# Mutations at the interface of a minibinder and an archaeal AraC family domain

The target was an AraC family ligand binding domain-containing protein from a Candidatus Bathyarchaeota archaeon.

Target sequence: MSAKDTEKIGCWEAHLGSHLKVIASGERMTLIQSVIRSGSKIPPQSHPHEQITFCLQGEAIFRIGRETFQIKKGYSLIIPPNIMHSGMAIGNQEYLSVEAFSTPRQDLLRGEFKPTGSR

Starting minibinder: MGLFEEMERKLREGGFSEEEVEAARRYLQKLREKYGMNDEKLRAVVEFLIEFKRDGVDDLLEFLENN

Here is the predicted structure of the unmutated complex.
């Protein structure tokens, strides 16, 4: 068991203007932080992990499957396993969220990021 | 042609109905006026909205009207 200062964890660019970092990962879940510049996209993607996103700052449009949502500070989303989703940060602040995944995102832990607009 | 006229034309070409174009115009004006989004960012939003239409999103008009 450990506690970490997330300010000391490095981030990397997942897509132009979109940065993330793994802020915690345990036996059953991974938590990441995402920062996205206003006007930048979250490319279309899907993954077998269920995702819960909580917005801490800014606003974004999300497409999840066939539905569309605009979220802002204090909003949450559930993205079911394997459902295609994408997004775009909007507004006058950068978008900041934390995202929880069950099961752990082993691909992110191994540093196997691929900046792709594909699945 | 002004920015909004350009964006409306692109939305029509992207398959938006006239109701959807009008709703999108109001939504884009809100982004510009309330959040100060510049022309480049608004164009990016237009392109993103067109992807929704292309991909068969079920709730596009309702989304635009409620936000």
């Amino acid at each position: 068991m450990s506690a970490k200062d997330t300010e000391k964890i490095g981030c990397w660019e997942a897509h132009l203007g979109s940065h993330l970092k793994v802020i915690a990962s345990g036996e059953r879940m991974t938590l990441i932080q995402s920062v996205i510049r206003s006007g930048s996209k979250i490319p279309p993607q899907s993954h077998p992990h269920e995702q819960i996103t909580f917005c801490l700052q800014g606003e974004a449009i999300f497409r999840i499957g066939r539905e569309t949502f605009q979220i802002k500070k204090g909003y949450s989303l559930i993205i079911p396993p394997n459902i295609m989703h994408s997004g775009m940060a909007i507004g006058n602040q950068e978008y900041l969220s934390v995202e929880a995944f069950s099961t752990p995102r082993q691909d992110l832990l191994r540093g196997e990021f691929k900046p792709t607009g594909s699945r | 042609m002004g920015l909004f006229e350009e964006m409306e034309r692109k939305l029509r070409e992207g398959g938006f109905s006239e109701e959807e174009v009008e709703a999108a115009r109001r939504y884009l004006q809100k982004l510009r006026e309330k959040y100060g989004m510049n022309d480049e960012k608004l164009r990016a939003v237009v392109e993103f909205l067109i992807e929704f239409k292309r991909d068969g999103v079920d709730d596009l008009l309702e989304f635009l009207e409620n936000n």

All structures and outcomes below were computed, and none rests on a measured affinity.

## K41S and V57D

The first candidate altered binder K41, which lay against target S38, and V57, a loop residue resting on target R63 and R66. It was predicted to bind worse than the starting design and could not be placed reliably. Burying aspartate may have been costly even beside arginines, although K41S could also have contributed.

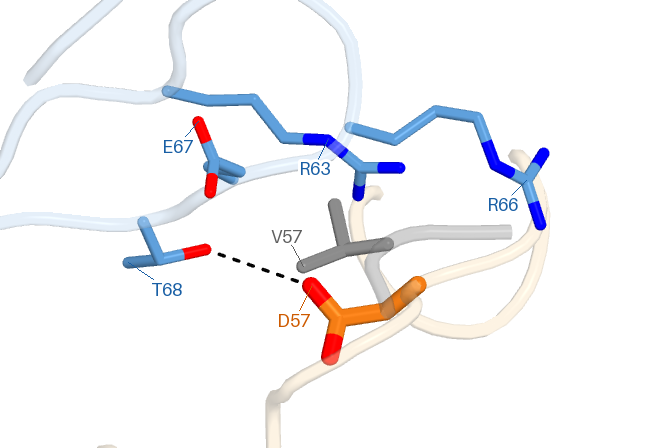
V57D near target R63, R66, E67 and T68, with the old side chain gray, the new one orange and target residues blue. Dashes in these pictures mark polar contacts in a single prediction; some don't hold up in repeat predictions, and the text doesn't count them.

## A44S

Binder A44, in helix 3, touched target M88. Substituting serine left predicted binding essentially unchanged, and the starting design remained the current lead. Serine kept the contact, suggesting room for a small polar group.

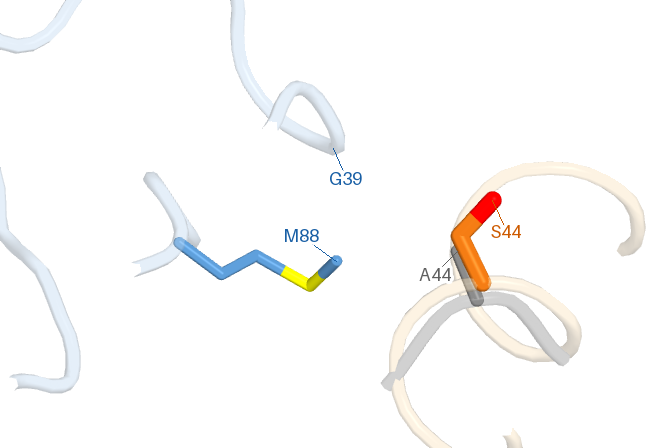
A44S beside target G39 and M88.

## M37N and D58M

Binder loop residue M37 covered target I90 and G91, while D58 held target R66 through a salt bridge and a backbone hydrogen bond. Mutating both was computed to be unfavorable. Asparagine found no stable partner, and methionine kept the backbone bond without the charge pairing. Either loss could have outweighed a new salt bridge between binder K34 and target E59.

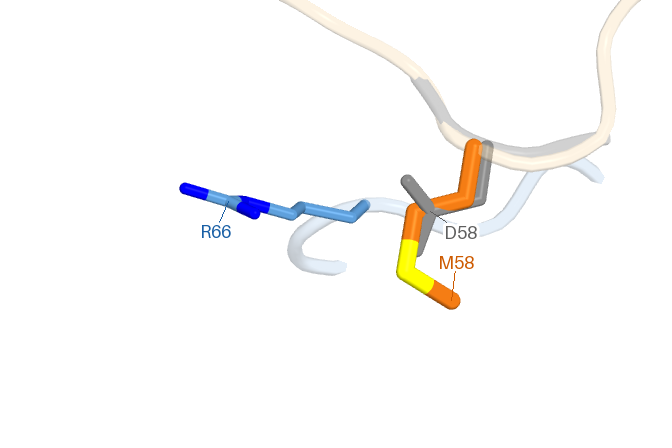
D58M beside target R66.

## E51G

This mutation removed the side chain of binder E51, which formed a salt bridge with target K41. Predicted binding scarcely moved, and the current lead stayed. Glycine made no lasting contact, so the bridge probably contributed little, as is common where water competes for charges.

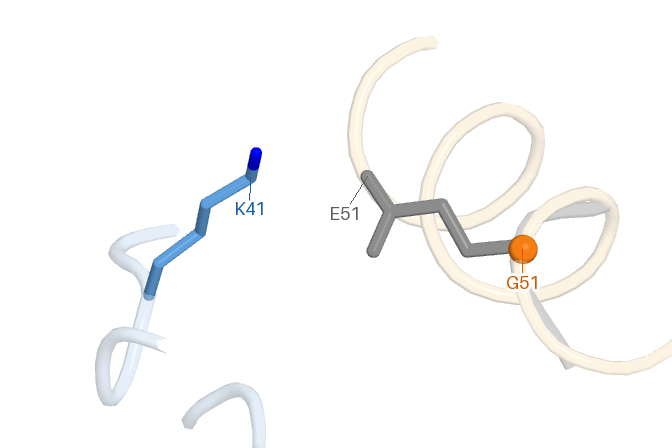
E51G near target K41.

## A44M and F52H

In helix 3 of the binder, A44 met target M88 and F52 lay across target I61, R63 and T68. The paired mutations were predicted to weaken binding. Methionine additionally reached target G39, while histidine lost I61. A polar ring may have suited this site poorly, but the effects were not separated.

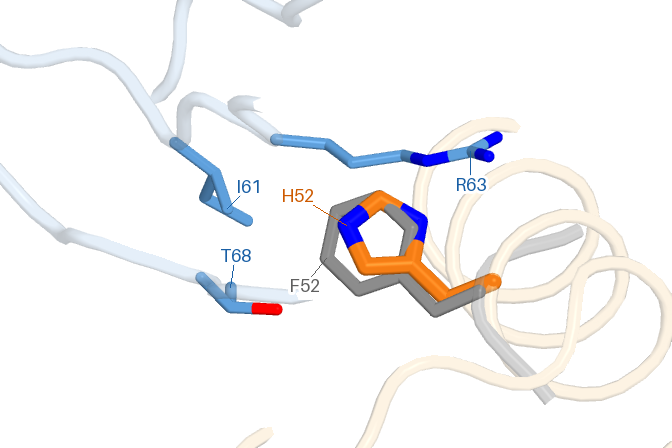
F52H with target I61, R63 and T68.

## L31N and V45D

Binder L31, in helix 2, grazed target I90, and V45, in helix 3, sat on target M88. The candidate replacing both was predicted to bind much worse, with no dependable pose. Polar and charged groups presumably lost hydration without finding partners on this hydrophobic patch.

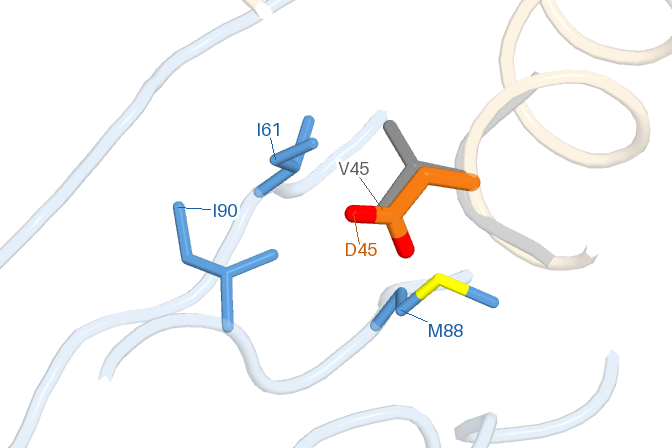
V45D, laid onto the earlier design's pose, with target I61, M88 and I90.

## Y35F and E51I

Binder Y35 hydrogen bonded to target E59 and touched G91, while binder E51 paired with target K41. Their joint replacement was computed to be unfavorable and left the pose uncertain. Since E51 had tolerated glycine, the missing tyrosine hydroxyl was the likelier cause, though a penalty from isoleucine could not be excluded.

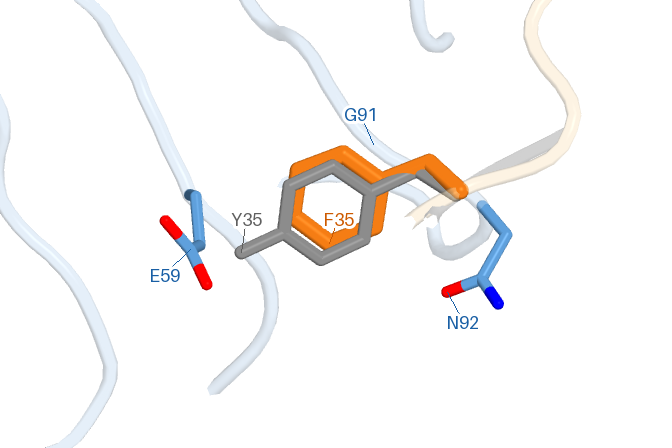
Y35F with target E59, G91 and N92.

## V57T and F63L

Binder V57 rested on target R63 and R66, and F63, in helix 4, spanned target I61, T68, F69 and Q70. These mutations were predicted to strengthen binding, and the candidate became the current lead. Threonine met target R63 and T68, and leucine retained T68 and F69. Smaller leucine may have let the binder settle differently, but neither mutation was tested alone.

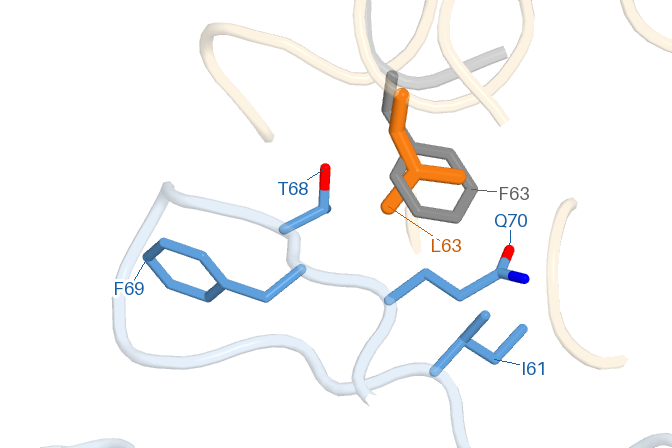
F63L with target I61, T68, F69 and Q70.

## L63I

The new binder L63, in contact with target T68 and F69, was exchanged for its isomer. Predicted binding weakened sharply, and no reliable pose emerged. Unlike leucine and phenylalanine, isoleucine branches next to the backbone, which may have disturbed helix 4 or its fit.

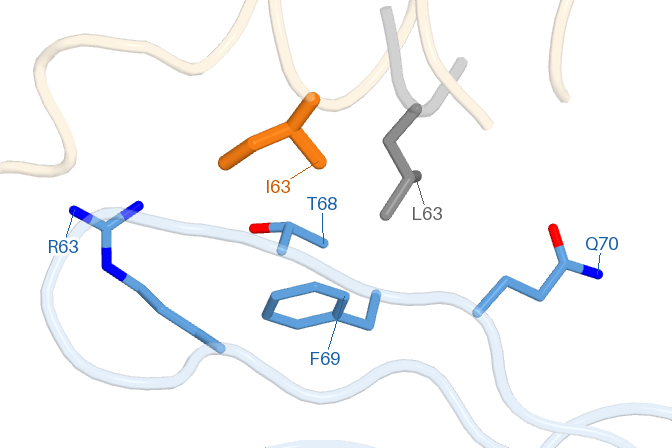
L63I with target R63, T68, F69 and Q70.

## N67S

The binder's terminal N67 leaned on target Q70. With serine there, the candidate was predicted to bind worse. The contact persisted, leaving the result without a clear structural explanation.

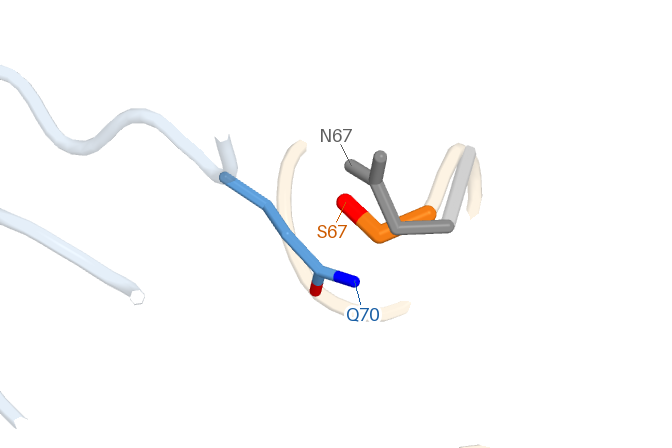
N67S beside target Q70.

## F48W

Binder F48, in helix 3, lay against target K41, I61, S86, G87 and M88. Enlarging it to tryptophan was computed to be strongly unfavorable, and the complex lacked a trustworthy arrangement. The site probably fitted a phenyl ring too closely to accept an indole.

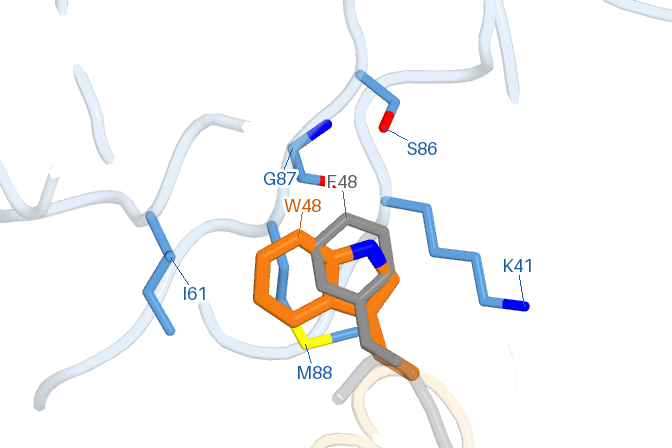
F48W with target K41, I61, S86, G87 and M88.

## F52I

In the current lead, binder F52 touched target F62, R63 and T68. Isoleucine was predicted to improve binding and was carried forward. It retained only target R63, but binder Y27 and L63 now reached target I61. A compact hydrophobic residue apparently allowed other side chains to approach more closely.

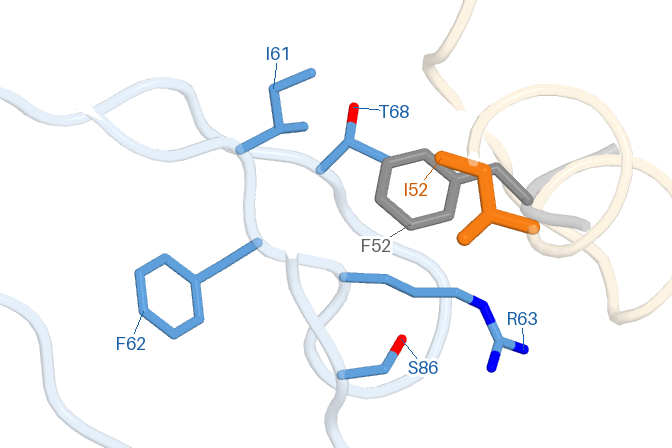
F52I with target I61, F62, R63, T68 and S86.

## L49F and T57V

Binder L49, in helix 3, only brushed target I61, while T57 met target R63 and T68. The candidate introducing phenylalanine and restoring valine was predicted to bind better and became the current lead. F49 settled onto target I61, and V57 added target R66. Binder L31 also engaged target I90, and binder D55 gained a salt bridge to target R63. Fuller hydrophobic packing plausibly helped, though the credit could not be divided.

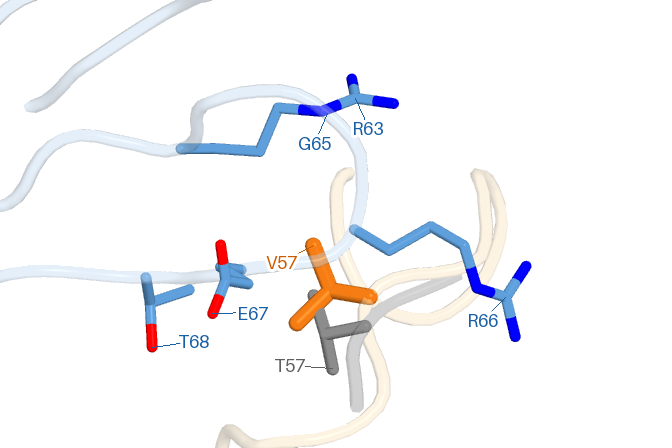
T57V with target R63, G65, R66, E67 and T68.

## I52Q and V57S

Binder I52 and V57 both lay against target R63, with V57 also covering R66 and T68. Making both polar was predicted to weaken binding greatly. Glutamine hydrogen bonded to target R63 and serine to T68, but binder D55 lost its salt bridge. The new bonds seemingly could not repay that loss and the reduced nonpolar cover.

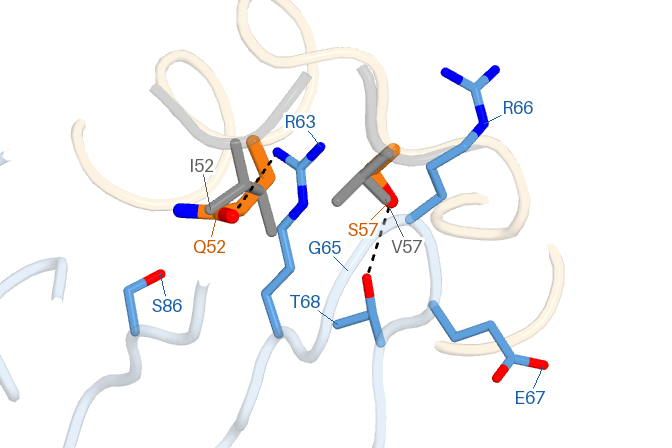
V57S and I52Q with target R63, G65, R66, E67, T68 and S86.

## V57E

Binder V57, nestled among target R63, R66 and T68, was next changed alone to glutamate. This was computed to be highly unfavorable. Glutamate hardly reached the arginines and formed no salt bridge. Consistent with the earlier aspartate candidate, the position appeared to need packing against the arginines' carbon chains more than an opposite charge.

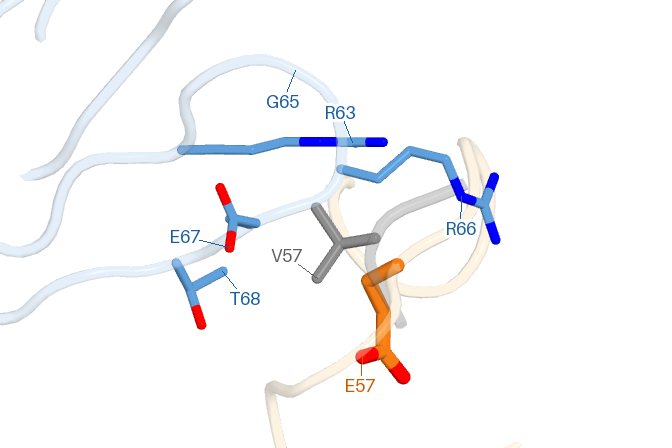
V57E with target R63, G65, R66, E67 and T68.

## F48R

Arginine replaced binder F48, which covered target I61, S86, G87 and M88. The candidate was predicted to bind far worse and had no credible pose. A long, charged side chain probably matched neither the shape nor the largely nonpolar character of this site.

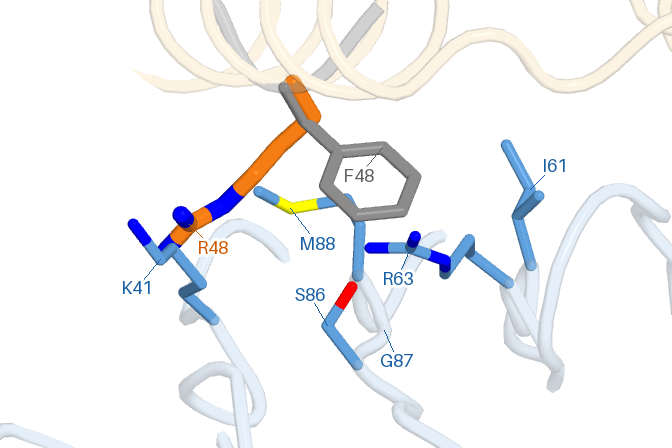
F48R, laid onto the earlier design's pose, with target K41, I61, R63, S86, G87 and M88.

## V45I and V57I

Binder V45, on target M88, and V57, on target R63, R66 and T68, were each lengthened by one carbon. Together they were predicted to weaken binding. I45 reached target I90 as binder L31 lost it, and I57 gave up target T68 while binder I52 shifted from R63 to T68. The added bulk may have displaced neighbors, through either mutation or both.

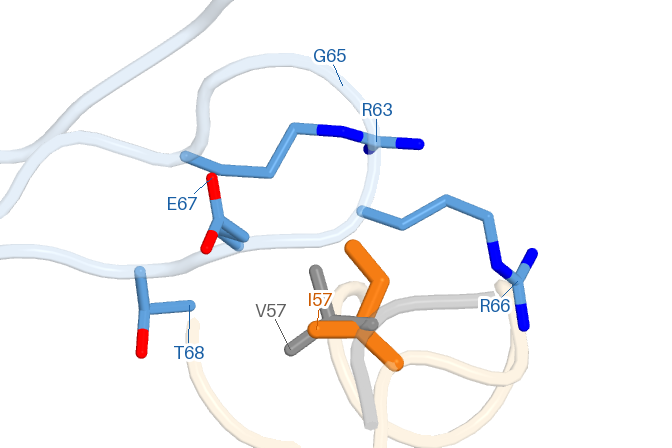
V57I with target R63, G65, R66, E67 and T68.

## The best design and the target's preferences

The best design carried L49F, F52I and F63L, with position 57 returned to valine. It had a confidently modelled interface and was predicted to bind far better than the start.

Final minibinder: MGLFEEMERKLREGGFSEEEVEAARRYLQKLREKYGMNDEKLRAVVEFFIEIKRDGVDDLLELLENN

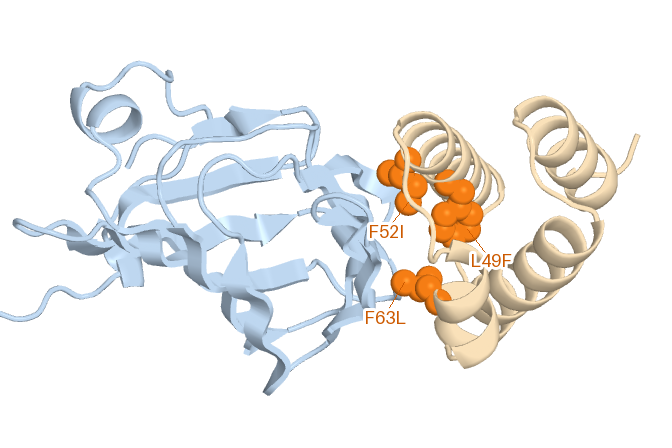
The final complex, with the target pale blue, the binder pale orange and side chains differing from the start as orange spheres.

The predictions favored a closely fitted hydrophobic center over target I61, M88 and I90. On the binder, this meant phenylalanine at 48, compact isoleucine at 52 and leucine at 63, supported by L31, M37, V45 and F49. Against target R63, R66 and T68, binder position 57 was best served by a small branched residue, with both valine and threonine appearing in improved candidates.

Around this center, the favored design kept polar links from binder Y27 to target Q70, Y35 to target E59, D55 to target R63, D58 to target R66 and D59 to target T68, although none was tested alone. Binder N67 was preferred to serine, whereas position 44 tolerated serine and 51 tolerated glycine.

The predictions argued most clearly against tryptophan or arginine at binder position 48, isoleucine at 63 and glutamate at 57. Paired mutations also counseled against polar replacements at 31, 37, 45 and 52, and against enlarging both valines at 45 and 57.